# Substitutions in a minibinder against a NirD/YgiW/YdeI family protein

The target is a NirD/YgiW/YdeI family stress tolerance protein from Alphaproteobacteria.

Target sequence: MTRLALFAAVSVLATSALAYELTTVDQLQPYEQAALKGTVERVTDDDTFVFRDSTGTIRVYIGPHRMPVSVGEVITVKGQLDDDLPREIYADQLVLPDGQVVEVGGPYE

Starting binder sequence: QSAEERRIEMFLRIFNRQLKRLDKLRLSPELERLRQEVIALIRRSKRALLARRYQPGKIKTHVYKSNKYIRRMERAARQ

Predicted structure:
């Protein structure tokens, strides 16, 4: 048990470091927590933008928030893909070029 | 009560609030089809939760998607 307890502590830290999967637009799987790095190509609505990486483009929904990004910015999108068309990431967080994390998505509380 | 049971109850409360928001809307005939589609999505999600046959990520995505369309219908109803 002592060794298992130590592994549990390490596993918690490792699980937190592996809580999201870095992926690309073309490899993104539905309903999995994912992180994607790319650029804002076009803002299409007050709550939606087109995101581009080296593999393609995808829509990103940010919920009822002021759009915190502009065309041309390099960002990380953290969220989940749905299984419907058009393909759209429902974002939880955006990581801005300066490393600032912006909470988006929701609300559902 | 288990962590899973708490999660199910949380999602059921959210979906029930969404159904109440949908029920009070006065919508054009064009948007009435969208209302029914969103109600169906919510009801499918609730059935999956109650049967304990669901993917948590899928349920979360359904909450976001239903909220997106509810907000758009609410905006339309105010115009």
């Amino acid at each position: 048990m002592t060794r298992l307890a130590l592994f549990a502590a390490v596993s918690v830290l490792a699980t937190s470091a592996l809580a999201y999967e870095l992926t690309t637009v073309d490899q993104l799987q539905p309903y999995e927590q994912a992180a994607l790095k790319g650029t804002v190509e076009r803002v299409t609505d007050d709550d939606t933008f087109v995101f581009r990486d080296s593999t393609g483009t995808i829509r990103v929904y940010i919920g009822p928030h002021r759009m915190p990004v502009s065309v041309g910015e390099v960002i990380t999108v953290k969220g989940q893909l749905d299984d419907d068309l058009p393909r759209e990431i429902y974002a939880d967080q955006l990581v801005l070029p300066d490393g600032q994390v912006v909470e988006v998505g929701g609300p559902y509380e | 009560q288990s962590a899973e049971e708490r999660r199910i109850e949380m999602f059921l409360r959210i979906f029930n609030r969404q159904l109440k928001r949908l029920d009070k809307l006065r919508l054009s005939p064009e948007l009435e089809r969208l209302r029914q589609e969103v109600i169906a999505l919510i009801r499918r999600s609730k059935r999956a939760l109650l049967a304990r046959r669901y993917q948590p990520g899928k349920i979360k995505t359904h909450v976001y998607k239903s909220n997106k369309y509810i907000r758009r219908m609410e905006r339309a109803a105010r115009q």

All structures and binding effects described here come from computation, and none has been measured.

## The rim and the acidic surface

Binder R71, on helix 3, rests against target P64. Is the R71Y variant predicted to bind more or less avidly than the starting design?

Result: About equally avidly, so the start remains the working design. Tyrosine also lies against target P64, which suggests that this contact does not require arginine.

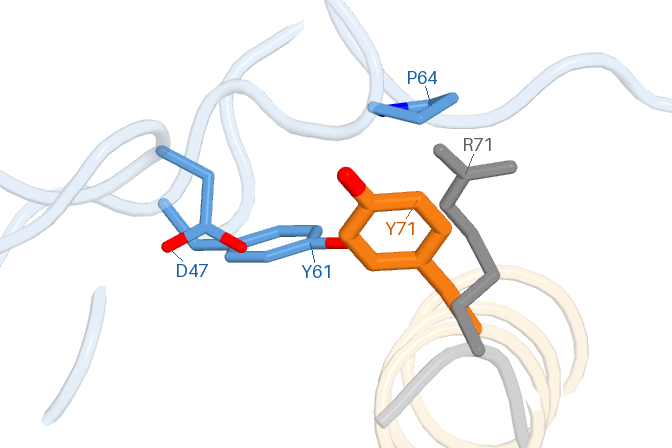
R71Y beside target D47, Y61 and P64, with the old side chain gray, the new one orange and target residues blue. Throughout, dashed lines are the polar contacts of just the one model drawn; some don't hold up in repeat predictions, and the text doesn't count them.

Binder M10, on helix 1, only grazes target Y108 and E109. Does M10N improve predicted binding?

Result: No, it stays about the same, and M10 is retained. Asparagine makes no lasting target contact, but there is apparently little to lose.

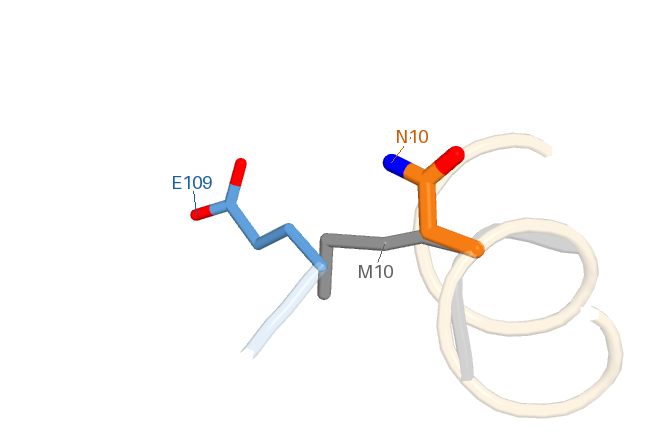
M10N near target E109, with the old binder laid onto the new pose.

Binder R72 forms salt bridges with target D45 and D47. Would you expect R72H to help the binder engage the target?

Result: No, it is predicted to hinder engagement. Histidine holds no steady contact, and binder K68 loses its hydrogen bond to target Y90. Shorter and mostly uncharged, histidine is probably a poor partner for these aspartates.

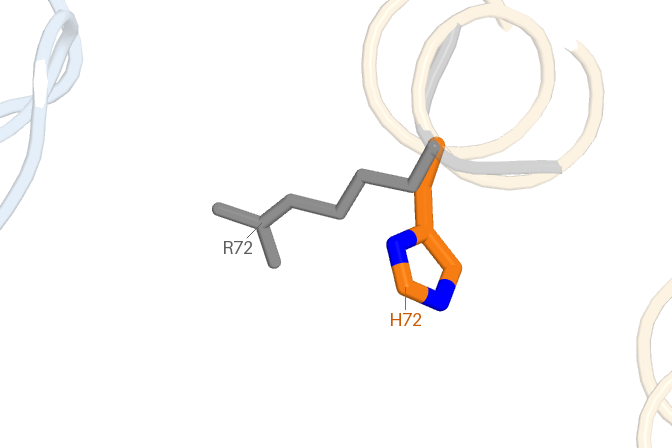
R72H, with the old binder laid onto the new pose and no target residue close enough to draw.

Binder K68 lies against target Y61 and Y90, hydrogen-bonds to the latter and forms a salt bridge with target E88. Would swapping in K68F improve the working design?

Result: No, it is a large predicted setback. The variant cannot be placed reliably on the target, so its contacts are unknown. Phenylalanine could offer packing, but lacks the charged amino group that this site probably needs.

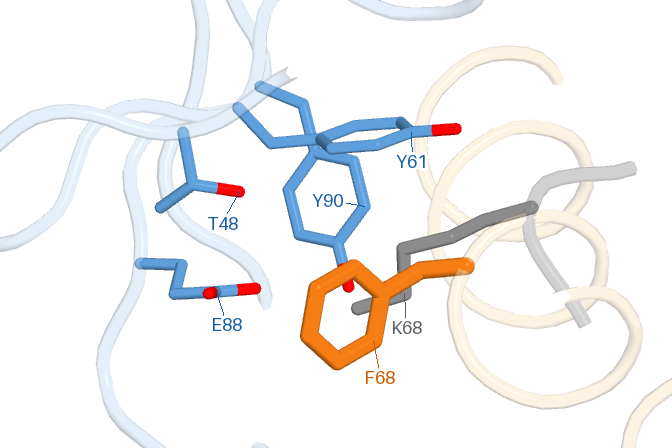
K68F with target T48, Y61, E88 and Y90.

## Around target Y108

Binder I14, on helix 1, touches target Y108. Is I14V likely to harm binding?

Result: No, it is predicted to be beneficial, and I14V enters the working design. Valine touches the same tyrosine, so the contacts do not explain the gain, though a smaller side chain may fit more comfortably.

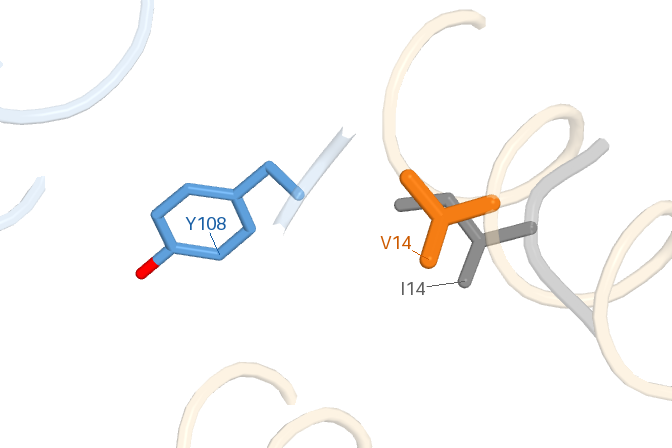
I14V beside target Y108.

Binder K60 sits against target D92 and Y108, forming a salt bridge with the aspartate. Should the K60R variant bind more or less avidly than the working design?

Result: Less avidly, by prediction. Arginine keeps the salt bridge and the tyrosine contact, but binder K68 no longer rests on target Y90. Charge alone seems insufficient, and the larger head group may shift the helix.

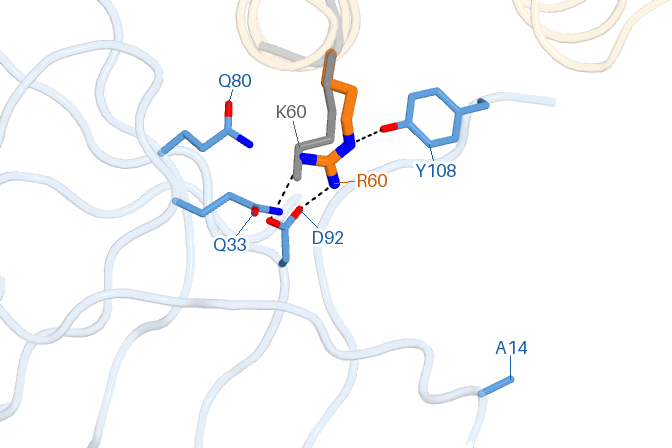
K60R among target Q33, Q80, D92 and Y108.

Binder Y64 nestles against target Y90, G105, G106 and Y108 and hydrogen-bonds to target D92. Does Y64F make for better binding?

Result: No, modelled binding is worse. Phenylalanine keeps the packing and adds target Y61, but has no hydroxyl to offer target D92. The polar bond probably matters more than the extra packing.

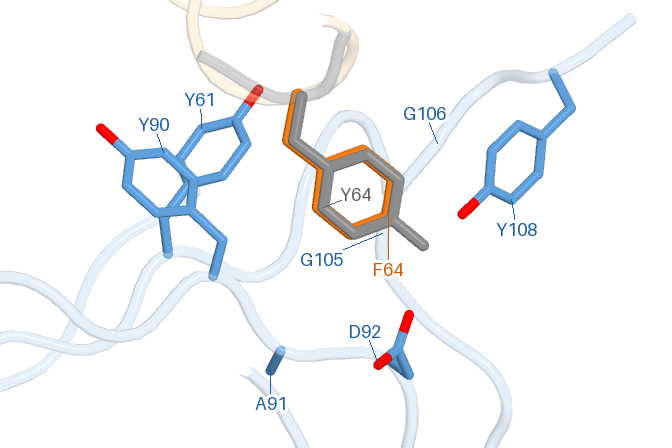
Y64F among target Y61, Y90, D92, G105, G106 and Y108.

Binder Y64 thus keeps its packing and its bond to target D92, while binder R75 forms a salt bridge with target D45. Would you expect Y64N+R75K to help engagement?

Result: Yes, it is predicted to help, and both substitutions are carried forward. Binder N64 fits against target Y61, Y90 and Y108 and hydrogen-bonds to Y108 and the G106 backbone. Binder K75 pairs with target D46, binder R71 gains salt bridges to target D46 and D47, and binder V14 reaches target E109. The compact amide may let the helix settle closer, but neither substitution can be credited alone.

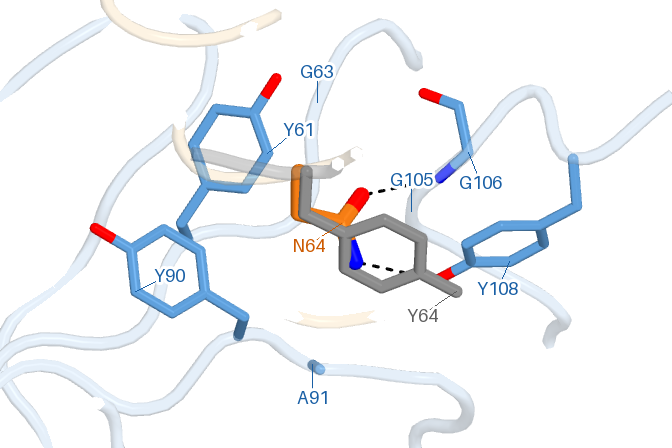
Y64N among target Y61, Y90, G105, G106 and Y108.

Binder M10 now leans on target Y108 and E109. Would the M10F variant be an improvement on the working design?

Result: No, it is a predicted setback. Phenylalanine merely brushes target A14. Binder R17 gains packing against target E109, but binder V14 loses it, and binder N64 loses packing against target Y108. The rigid ring may unsettle this target loop.

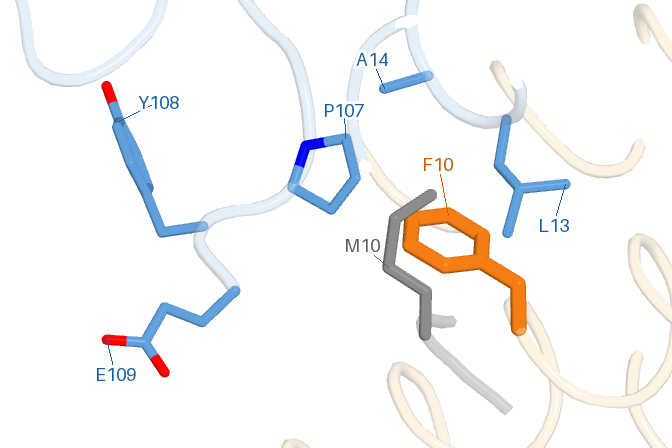
M10F near target A14, P107, Y108 and E109.

## Helix 2 and the middle of helix 3

Binder L41, on helix 2, has no persistent contact with the target. Is L41R likely to be harmful?

Result: Yes, it is predicted to harm binding. Arginine also stays clear of the target. Binder K65 gains packing against target D82, but binder V14, N64 and N67 lose contacts with target E109, Y108 and G106, respectively. The effect seems indirect, perhaps through altered packing between the binder's helices.

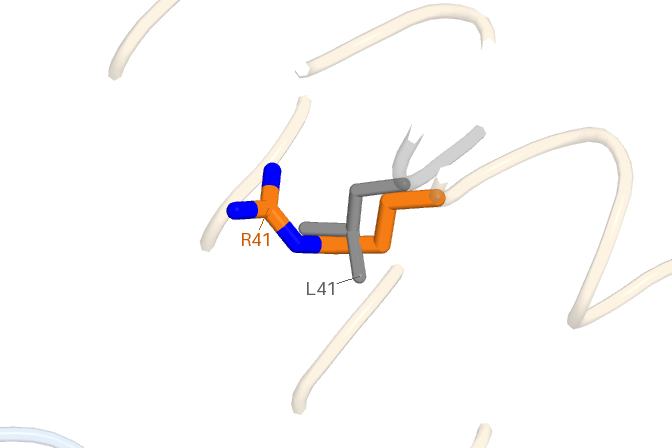
L41R, with no target residue close enough to draw.

Binder N64 sits among target Y61, Y90 and Y108, hydrogen-bonding to Y108 and the G106 backbone. Is the N64R variant expected to bind more or less avidly?

Result: Far less avidly, by prediction. Arginine forms a salt bridge with target D92, lies against Y90 and G105, and bonds to the target backbone at G63, A91 and V104. However, binder V14 and R17 lose contacts with target E109, and binder N67 loses its bond to target G106. Accommodating the long side chain probably disrupts the hold on this loop.

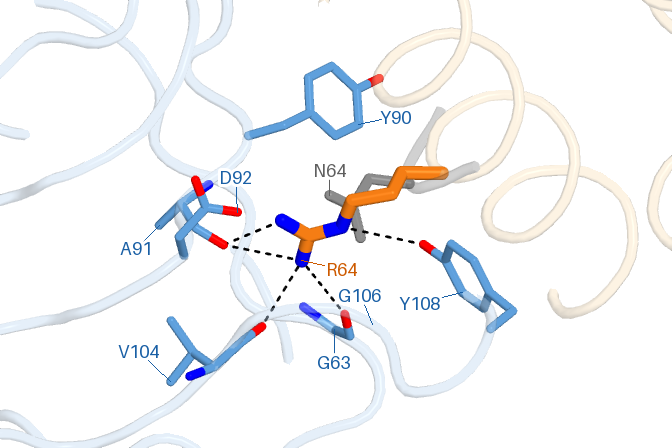
N64R among target G63, Y90, A91, D92 and V104.

Binder K65 forms salt bridges with target D82 and D84 and touches target Y90. Does K65E improve binding?

Result: No, predicted binding is far worse. The binder adopts a different pose, in which glutamate has no stable target partner. Repulsion from the aspartates is the likely cause.

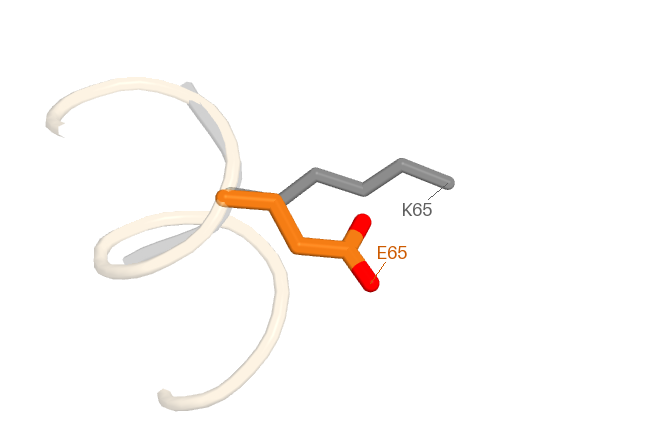
K65E, with the old binder laid onto the new pose and no target residue close enough to draw.

Binder K65 therefore stays beside target D82, D84 and Y90. Would you expect K65Q to help engagement?

Result: No, it is predicted to hinder it. Glutamine hydrogen-bonds to target D82 and D83 and still touches Y90. Binder G57, K60 and T61 gain contacts with target Q80, while binder T61 leaves target D82 and Y90 and binder V14 leaves target E109. Neutral hydrogen bonds apparently cannot replace the positive charge.

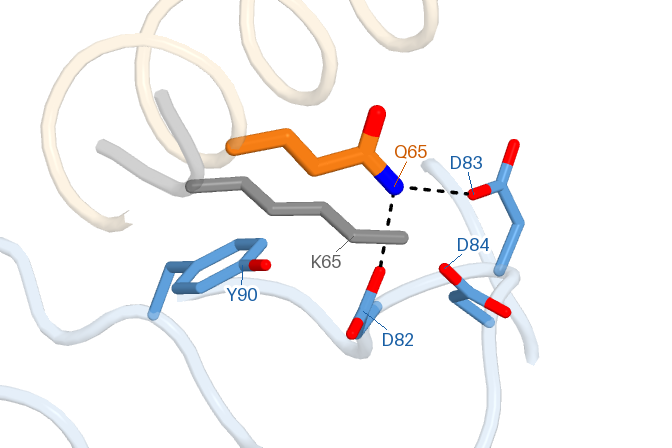
K65Q with target D82, D83, D84 and Y90.

## Helix 1 and the length of helix 3

Binder V14 touches target Y108 and E109, and binder K60 pairs with target D92 while resting on Y108. Would switching to V14L+K60E improve the working design?

Result: No, it is a large predicted setback, with no dependable bound arrangement. Glutamate may repel target D92 and leucine may crowd target Y108, but their effects cannot be separated.

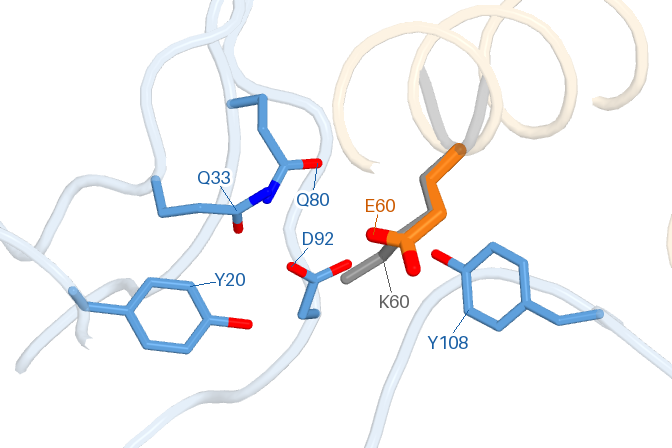
K60E near target Q80, D92 and Y108, with the variant laid onto the earlier design's pose.

Binder G57 makes only glancing contact with target Y31, Q33 and Q80. Is G57V likely to harm binding?

Result: No, it is predicted to be beneficial, and G57V joins the working design. Valine settles against those same residues, probably filling space that glycine leaves empty. Binder K65 also gains packing against target D82 and D84, as does binder K68 against target E88.

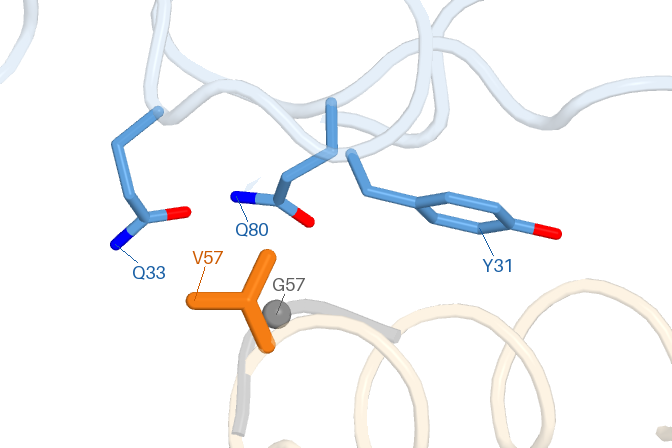
G57V with target Y31, Q33 and Q80.

Binder N64 still hydrogen-bonds to target G106 and Y108 amid the target's tyrosines. Should the N64V variant bind more or less avidly?

Result: Far less avidly, as modelled. Valine touches target Y61, Y90 and Y108, but its side chain cannot hydrogen-bond, which probably explains the drop. Binder K60 gains a bond to target Q80, while binder R17 loses its bond to target E109 and binder T61 and K65 lose packing against target D82.

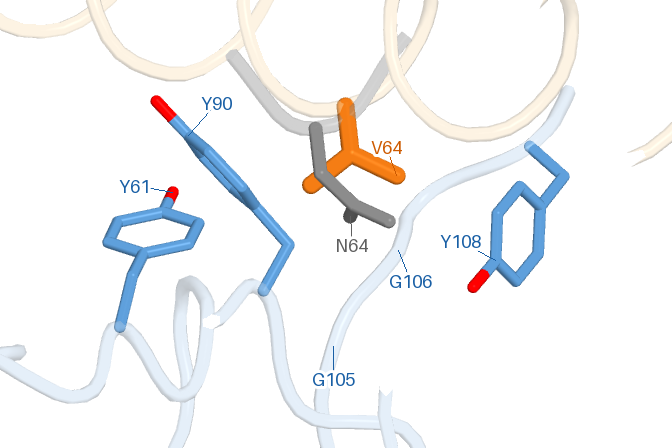
N64V among target Y61, Y90, G105, G106 and Y108.

Binder K60 pairs with target D92 and touches Y108, while binder R71 pairs with target D46 and D47 and touches P64. Does K60L+R71Q improve binding?

Result: No, computed binding is far worse, and no trustworthy pose emerges. Removing positive charges that face aspartates is a plausible cause, though each substitution's share is unknown.

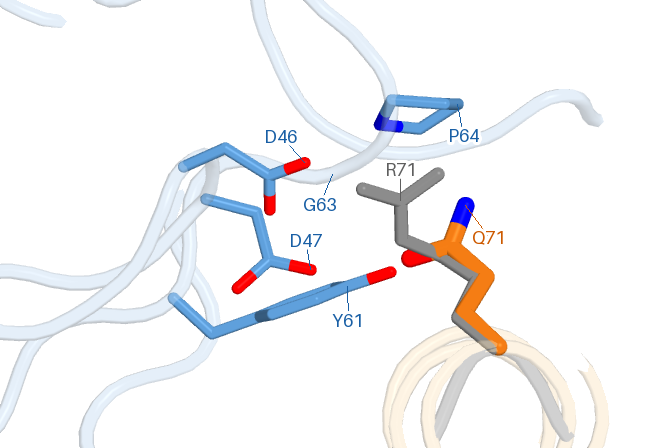
R71Q near target D46, D47 and P64, with the variant laid onto the earlier design's pose.

Binder V57 rests against target Y31, Q33 and Q80. Would you expect V57L to help engagement?

Result: No, predicted engagement seems unaffected, and V57 stays. Leucine keeps these neighbors and adds target E32. Binder M10 gains packing against target E109, while binder K65 loses it against target D82. The site seems to accept either aliphatic side chain.

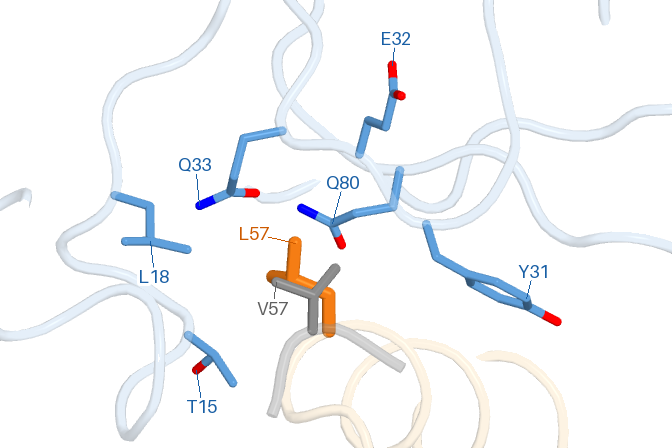
V57L with target Y31, E32, Q33 and Q80.

Binder T61 touches target Y31, D82 and Y90, and binder R71 still pairs with target D46 and D47 beside P64. Would swapping in T61V+R71H improve the working design?

Result: No, it is predicted to be a lateral change and is not adopted. Valine keeps threonine's neighbors and adds target Q80, while histidine only hydrogen-bonds to target D46. Binder N64 loses packing against target Y108, as does binder K65 against target D82 and D84. Both substitutions may be tolerated, or their effects may cancel.

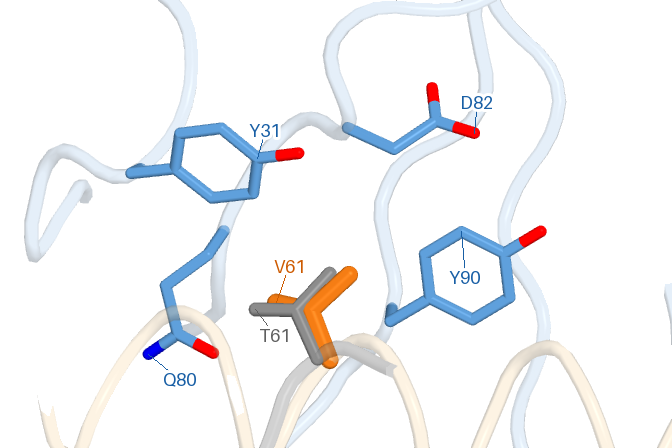
T61V with target Y31, Q80, D82 and Y90.

## The whole interface

The best design carries I14V+G57V+Y64N+R75K and is predicted to bind far better than the start.

Final binder sequence: QSAEERRIEMFLRVFNRQLKRLDKLRLSPELERLRQEVIALIRRSKRALLARRYQPVKIKTHVNKSNKYIRRMEKAARQ

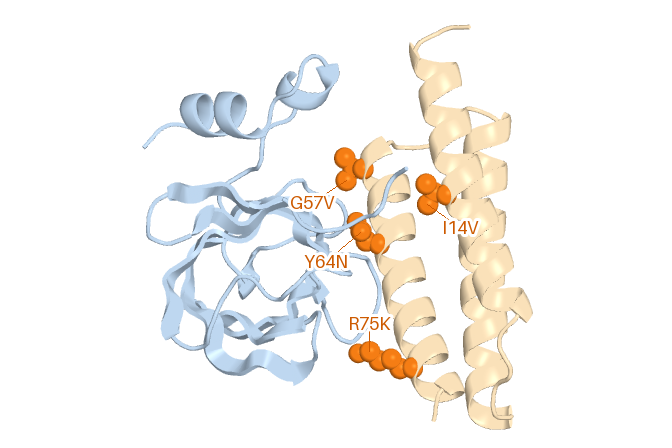
The final complex, with the target pale blue, the binder pale orange and side chains that differ from the start as orange spheres.

The predictions favor a helix 3 that presents positive charges to the target's acidic residues: binder K60 to target D92, K65 to D82 and D84, K68 to E88, and R72 to D45 and D47. Binder R71 and K75 extend this pattern, although position 71 appears more tolerant.

At binder position 64, they favor an uncharged side chain that can hydrogen-bond, with asparagine, introduced alongside K75, faring best. Aliphatic side chains suit the flanks: valine at binder position 14 against target Y108, and valine or leucine at position 57 against target Y31, Q33 and Q80.

The predictions argue against removing or reversing the central charges, enlarging binder K60 to arginine, or putting a purely nonpolar side chain or arginine at position 64. They also disfavor phenylalanine at binder position 10 and arginine at position 41, even though the latter makes no lasting contact with the target.